Side-chain substitutions in a minibinder against glycine reductase B

The target was glycine reductase B from Lactobacillales, and the chain used may represent one domain of the protein. Its binding site combined helices bearing hydrophobic and charged side chains, a short strand, and two glycine-rich loops with backbone groups available for hydrogen bonding.

Target sequence: MKVILLFDQIQAGYGGKERPNTPLGLEKGGIGSYLMFKDVFAAHDLKVLATVYCGPDYFQANKEEVLHKIANLMKKAQPDVLLCGPCFNYDTYAQMAAEVAAYIQDQTPVRTYVACSAENEAVVDRYKDQVKIIQMPKKGGVGLTDALHHIAEILSGPAEADWPHFFH

Starting binder, 80 residues long: MASKKNRKAYKKELKKVEKAFEKYVDKLFKKIRKAGGKDADKLFWEMFEVVLKYSRKIRKLKYLIWGREGPDPELFAMLN

The two are predicted to dock like this:
């Protein structure tokens, strides 16, 4: 299965929360925090075609343009799935991930998932009934290994399966 | 853009950093495969931090060498 990832600037490797205006970018294959997924994705025949990244403040300031460009990428690359995240203790990243997932799910046939921790309570509460949000542990918490396996199982599994690992 | 002499030094440092990064990550994966369970969680969090730290170093060096950190223009045009 062909995967596209959406990351913030931090997980793409451009810096910390001090760079929230990082412009929309695209890299071939998996970059940055993708390395954590490498073994579990390989075990499930998940191949990352590309990584889209954007600073959350850049996203909010240029939302219409960013959403349209990501949708154009979905049309051109035709991935099987878009994964937005994983989001931990960075609430504006979680907000961007949820908005992108909702838009792409509505505007394209691409399967979409958000991976997000309960630390992002407002985002989870607002979007859990609109998009499928995979539970992540809090930053530094127990359960990261299991969450990485759950992501790979969900992405490679049936499109309409309801997993206990979603927020409900 | 850095001078020719400075770019050569930065390219050498980039290669050194990339090799150190690869070696560190390989060690972590070996430990993770042996540990399993909750001990693997701690090692994955360490990997998360190491990956972000080295990725920033590598992107800074690439900027010093080539003056560009942003997406490949040809690849970015696919978004239009």
């Amino acid at each position: 299965m062909k995967v596209i990832l959406l990351f913030d600037q931090i997980q793409a490797g451009y810096g910390g929360k001090e760079r929230p205006n990082t412009p929309l970018g695209l890299e071939k294959g998996g970059i940055g925090s993708y390395l954590m997924f490498k073994d579990v994705f390989a075990a499930h025949d998940l191949k990352v075609l590309a990584t889209v990244y954007c600073g959350p403040d850049y996203f909010q300031a240029n939302k219409e343009e960013v959403l349209h460009k990501i949708a154009n990428l979905m049309k051109k690359a035709q991935p099987d799935v878009l994964l937005c995240g994983p989001c931990f203790n960075y609430d504006t990243y979680a907000q961007m991930a949820a908005e992108v997932a909702a838009y792409i799910q509505d505007q394209t046939p691409v399967r979409t998932y958000v991976a997000c921790s309960a630390e992002n309570e407002a985002v989870v509460d607002r979007y859990k009934d609109q998009v499928k949000i995979i539970q992540m542990p809090k930053k530094g918490g127990v359960g990261l290994t299991d969450a990485l396996h759950h992501i790979a199982e969900i992405l490679s599994g049936p499109a309409e399966a309801d997993w206990p690992h979603f927020f409900h | 853009m850095a001078s020719k002499k400075n770019r050569k030094a930065y390219k050498k440092e980039l290669k050194k950093v990339e090799k150190a990064f690869e070696k560190y990550v390989d060690k972590l994966f070996k430990k993770i495969r042996k540990a399993g369970g909750k001990d693997a969680d701690k090692l994955f969090w360490e990997m998360f931090e190491v990956v972000l730290k080295y990725s920033r170093k590598i992107r800074k060096l690439k900027y010093l060498i080539w003056g560009r950190e942003g997406p490949d223009p040809e690849l970015f045009a696919m978004l239009n």

All structures and outcomes described here were predicted by computation, and none was measured in an assay.

Initially, the binder's helix 1 lay against target Leu35 and Asp39, helix 2 ran between the target loops around Gly143 and Gly13, and helix 3 covered the target strand around Leu26. Each mutant was compared with its parent, the best design up to that point.

1. Asp41Leu/Phe48Met/Leu52Ala ranked about level with the parent, which was retained. In helix 2, Asp41 had hydrogen-bonded to the target backbone from Gly143 to Thr145, whereas leucine simply rested against Gly140. Met48 kept only target Met36 from the ring's broad footprint, and Ala52 lost the packing against target Ile10 and Gln11. The binder shifted, and its Glu22 formed a salt bridge with target Lys38, so the new pose may have offset the losses.

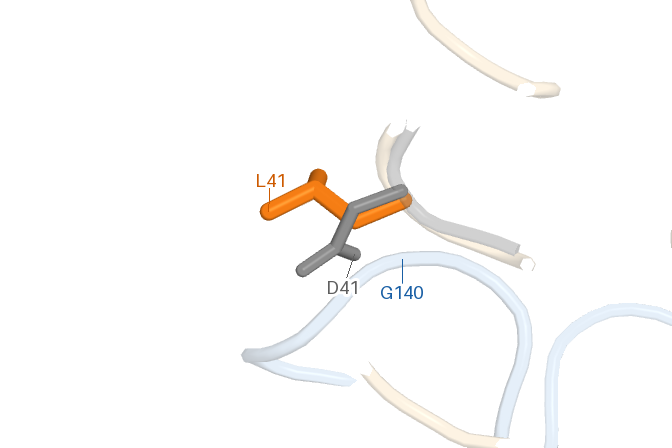
Asp41Leu near target Gly140, with the old binder overlaid on the new pose, the old side chain gray, the new one orange and the target blue. In every panel, a dashed line is a polar contact in that particular model; the text counts only contacts that most of the models share.

2. Asp41Ser/Ala77Val/Leu79Phe ranked worse and was dropped. Of the aspartate's hydrogen bonds, serine kept only that to target Gly143. In helix 3, Val77 gained a backbone hydrogen bond to target Lys76, and Phe79 occupied much the same patch as leucine had. The thinner network at position 41 was a plausible cause, although the substitutions were not separated.

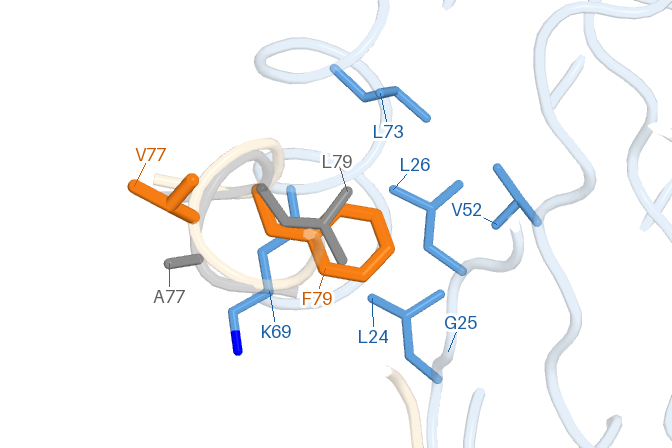
Leu79Phe and Ala77Val with target Leu24, Leu26, Lys69 and Leu73.

3. Phe48Asn/Phe76Tyr/Asn80Asp left the ranking essentially unchanged, and the parent stayed. Asn48 exchanged broad aromatic packing for a hydrogen bond to target Ser33, while remaining against Met36. Tyr76 only grazed target Leu24 and Gly25, where phenylalanine had packed, and the terminal Asp80 paired with target Lys69. New polar contacts may have balanced the lost packing.

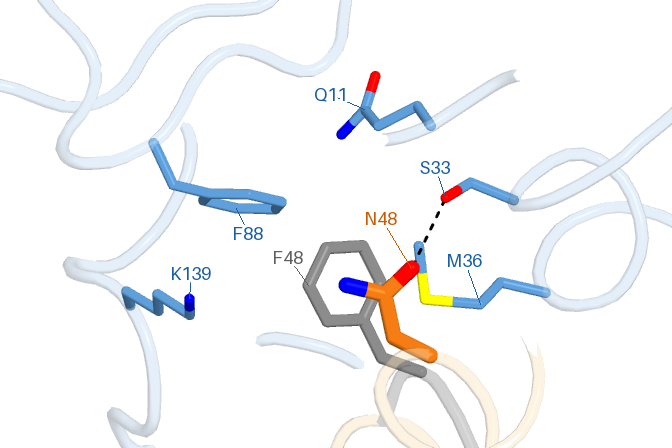
Phe48Asn among target Gln11, Ser33, Met36, Phe88 and Lys139.

4. Asn80Ser made no appreciable difference and was not kept. The backbone hydrogen bond of this last binder residue moved from target Lys76 to Asn72, suggesting an adaptable chain end whose side chain mattered little.

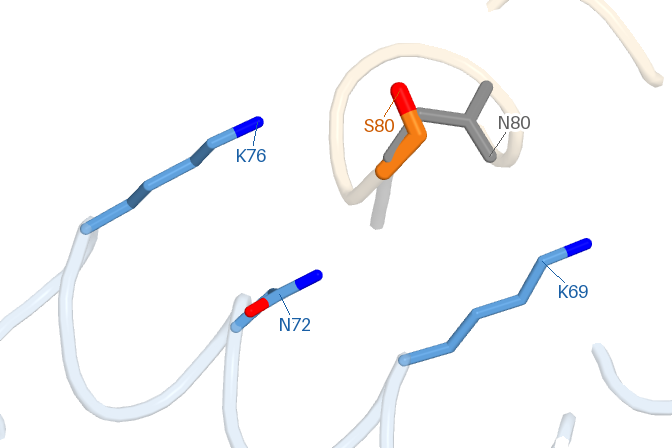
Asn80Ser beside target Lys69, Asn72 and Lys76.

5. Phe44Thr/Phe48Asn/Arg56Phe gave a predicted gain and became the parent. Along helix 2, the smaller Thr44 gave up target Thr145 and Leu148, kept Leu144 and reached Met36. Asn48 again bonded to target Ser33. Where Arg56 had met only target Gly15, phenylalanine also lay against Tyr14. This aromatic contact may have helped, but no mutant isolated it.

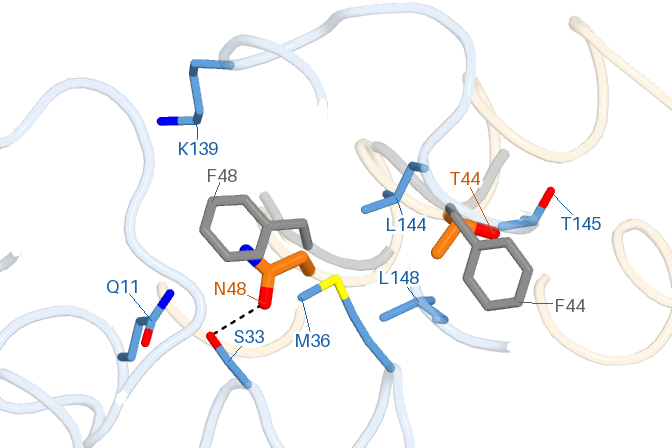
Phe48Asn and Phe44Thr with target Ser33, Met36, Leu144, Thr145 and Leu148.

6. Asp41Phe/Leu52Ile/Arg59Thr ranked lower and was discarded. Phe41 leaned on target Gly141 and Val142, but its ring could not replace the aspartate's hydrogen bonds. Ile52 held target Ile10 while losing Gln11 and Gly32. Further along helix 2, Thr59 bonded to the loop backbone but lacked arginine's hydrogen bond to target Tyr14 and salt bridge with Glu27. Any of these losses could have contributed.

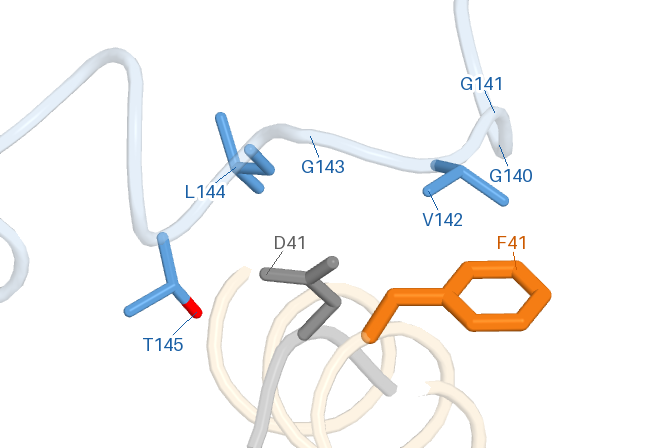
Asp41Phe at the target segment from Gly140 to Thr145.

7. Arg59His, made alone, ranked better and was carried forward. Histidine preserved the hydrogen bonds to target Tyr14 and the Ala12 backbone, added packing against Gly13, and gave up the Glu27 salt bridge. A compact polar ring apparently suited this loop better than a long, flexible cation did.

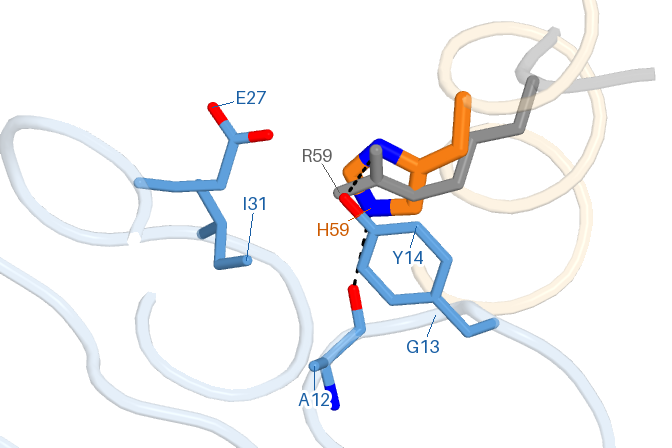
Arg59His with target Ala12, Gly13, Tyr14 and Glu27.

8. With Thr44Leu the ranking held steady, so threonine remained. Leucine kept the contacts with target Met36 and Leu144 and extended to Thr145. A little more aliphatic surface seemed insufficient to matter on this largely hydrophobic patch.

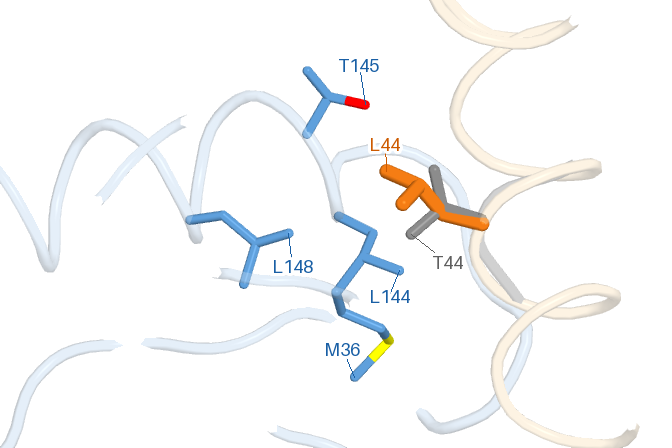
Thr44Leu facing target Met36, Leu144, Thr145 and Leu148.

9. Leu52Ala/Leu75Ile/Met78Gln produced a large predicted loss and was rejected. Ala52 was too short to fill leucine's place against target Ile10, Gln11 and Gly32. In helix 3, Ile75 retained target Leu26 but lost Glu27 and Lys28, and Gln78 merely brushed target Lys76, where methionine had covered Leu73, Lys76 and Ala77. Because Leu52Ala had been tolerated in mutant 1, albeit in a shifted pose, poorer helix 3 packing probably contributed.

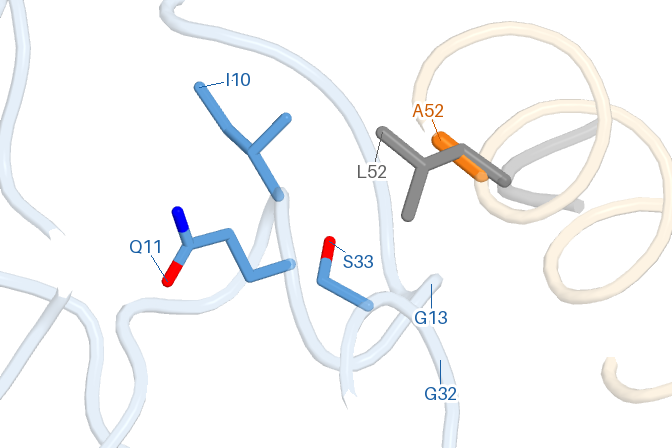
Leu52Ala near target Ile10, Gln11, Gly13 and Gly32.

10. Asp41Ser/Phe56Tyr/Leu75Arg ranked below the parent and was set aside. Ser41 bonded to target Leu144 and Thr145 but lost the Gly143 bond and the aspartate's packing. Tyr56 behaved much like phenylalanine, apart from losing target Arg19. Arg75 formed a salt bridge with target Glu27 while leaving Leu26 and Lys28. The new charge pair apparently did not repay the combined losses.

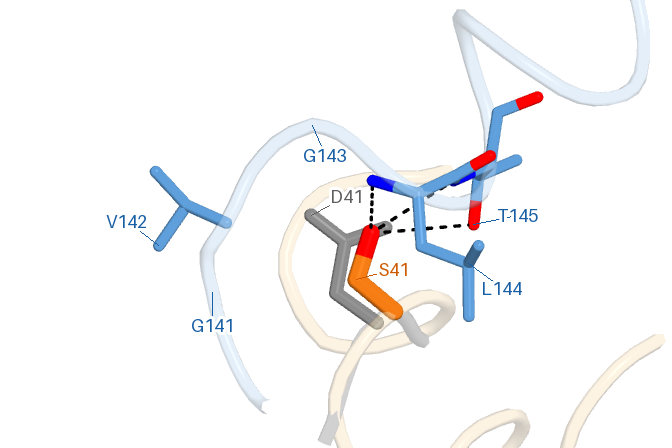
Asp41Ser alongside target Gly141 through Thr145.

11. Arg33Tyr/Ser55Ala/Leu79His brought a predicted loss, leaving the parent in place. In helix 1, Tyr33 found no lasting partner to replace arginine's salt bridge with target Asp39. Ala55 in helix 2, like serine, scarcely reached the target. His79 bonded to target Arg19, away from leucine's patch around Leu24 and Leu26, and binder Leu75 lost its strand contacts too. The missing salt bridge, the disturbed helix 3, or both could explain the result.

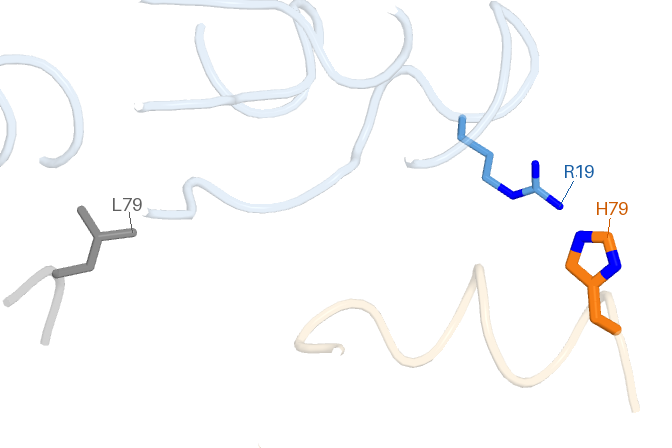
Leu79His and target Arg19, with the old binder superimposed on the new pose.

12. Ser55Thr was roughly neutral and was not adopted. Serine had only skimmed target Ala12, Gly13 and Gly32, while threonine, larger by a methyl group, settled against Gly13. That extra contact seemed to count for little.

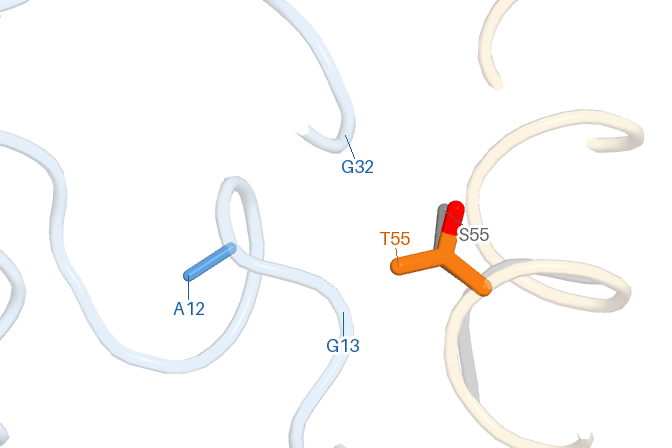
Ser55Thr next to target Ala12, Gly13 and Gly32.

13. Asp41Trp/Leu75Phe/Leu79Lys ranked far worse and went no further. Trp41 sat against target Gly141 and Val142 without the carboxylate's hydrogen bonds. Neither Phe75 nor Lys79 maintained contact with the target, whereas both leucines had covered its strand. Disrupting two separate anchors at once may account for the size of the loss.

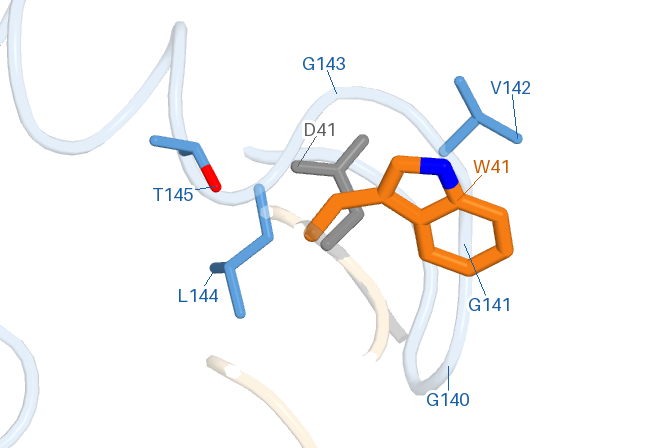
Asp41Trp with the target stretch from Gly140 to Thr145.

14. Phe21Gln/Thr44Phe/Ser55Asp ranked higher and replaced the parent. In helix 1, Gln21 touched target Leu35 as phenylalanine had. The restored Phe44 added target Thr145 and Leu148 to threonine's contacts with Met36 and Leu144. Asp55 turned a marginal contact into a hydrogen bond with the target Gly32 backbone. Fuller packing and the new bond were both plausible contributors, but their shares could not be separated.

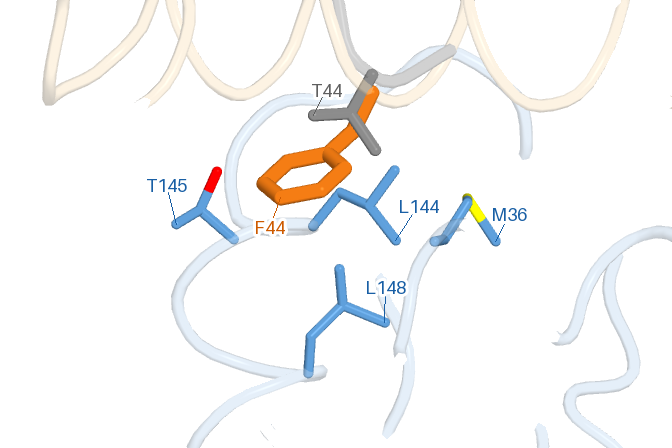
Thr44Phe facing target Met36, Leu144, Thr145 and Leu148.

15. Phe29Tyr ranked on a par with the parent and was not retained. Either ring in helix 1 lay against target Lys38 and Asp39, and tyrosine added hydrogen bonds to the backbone of Leu35, Met36 and Lys38. The cost of removing water from its hydroxyl, or packing lost by binder Val25 and Met47, may have cancelled the benefit.

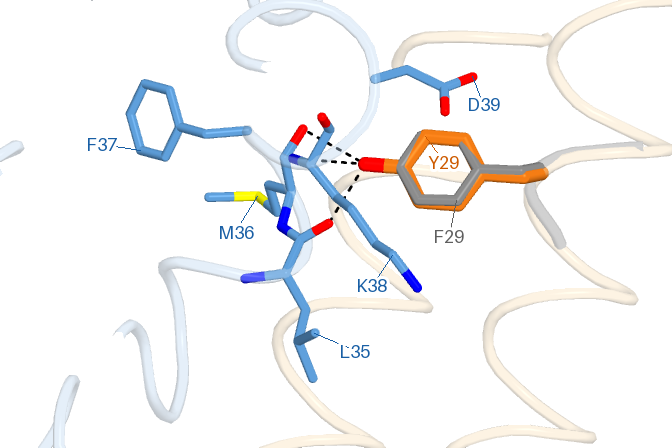
Phe29Tyr beside target Leu35 through Asp39.

The best design overall was mutant 14, which ranked far better than the start and had a confidently predicted interface. It carried Phe21Gln/Phe48Asn/Ser55Asp/Arg56Phe/Arg59His, with position 44 back at its original phenylalanine.

Final binder sequence: MASKKNRKAYKKELKKVEKAQEKYVDKLFKKIRKAGGKDADKLFWEMNEVVLKYDFKIHKLKYLIWGREGPDPELFAMLN

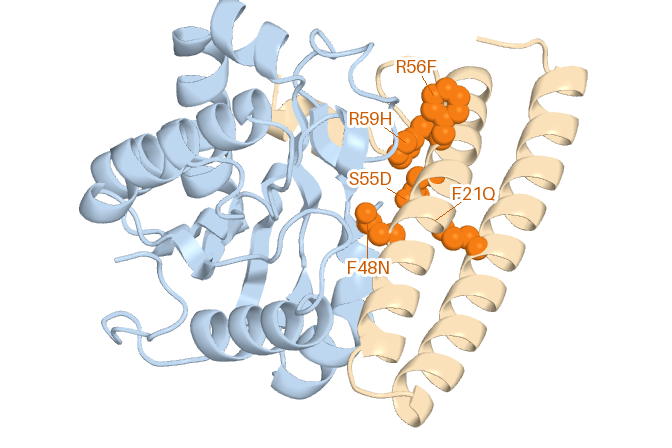
The final complex, with the target pale blue, the binder pale orange and side chains that differ from the start as orange spheres.

Against this target, the predictions favored a helix 2 that offered compact polar side chains to exposed backbone: Asp41 for target Gly143 to Thr145, Asp55 for Gly32, and His59 for Ala12. Only His59 was shown to help as a single substitution. Among these sat hydrophobic groups, with Phe44 against target Met36 and Leu148, the unvaried Trp45 against Phe88 and Leu144, Leu52 against Ile10, and Phe56 against Tyr14. Binder position 44 also tolerated smaller residues, and position 48 accepted an asparagine bonded to target Ser33.

On the flanks, the predictions favored binder Arg33 opposite target Asp39, and nonpolar Leu75, Met78 and Leu79 over the target's strand and neighboring helix. They argued against replacing either of those leucines, since every such mutant ranked lower, and against replacing binder Asp41, which was tolerated only alongside a shift in pose. Both cautions rested on combined substitutions. Changing the binder's last residue offered no predicted gain, and neither did small additions to its side chains at positions 29 and 55 in the form of Phe29Tyr or Ser55Thr.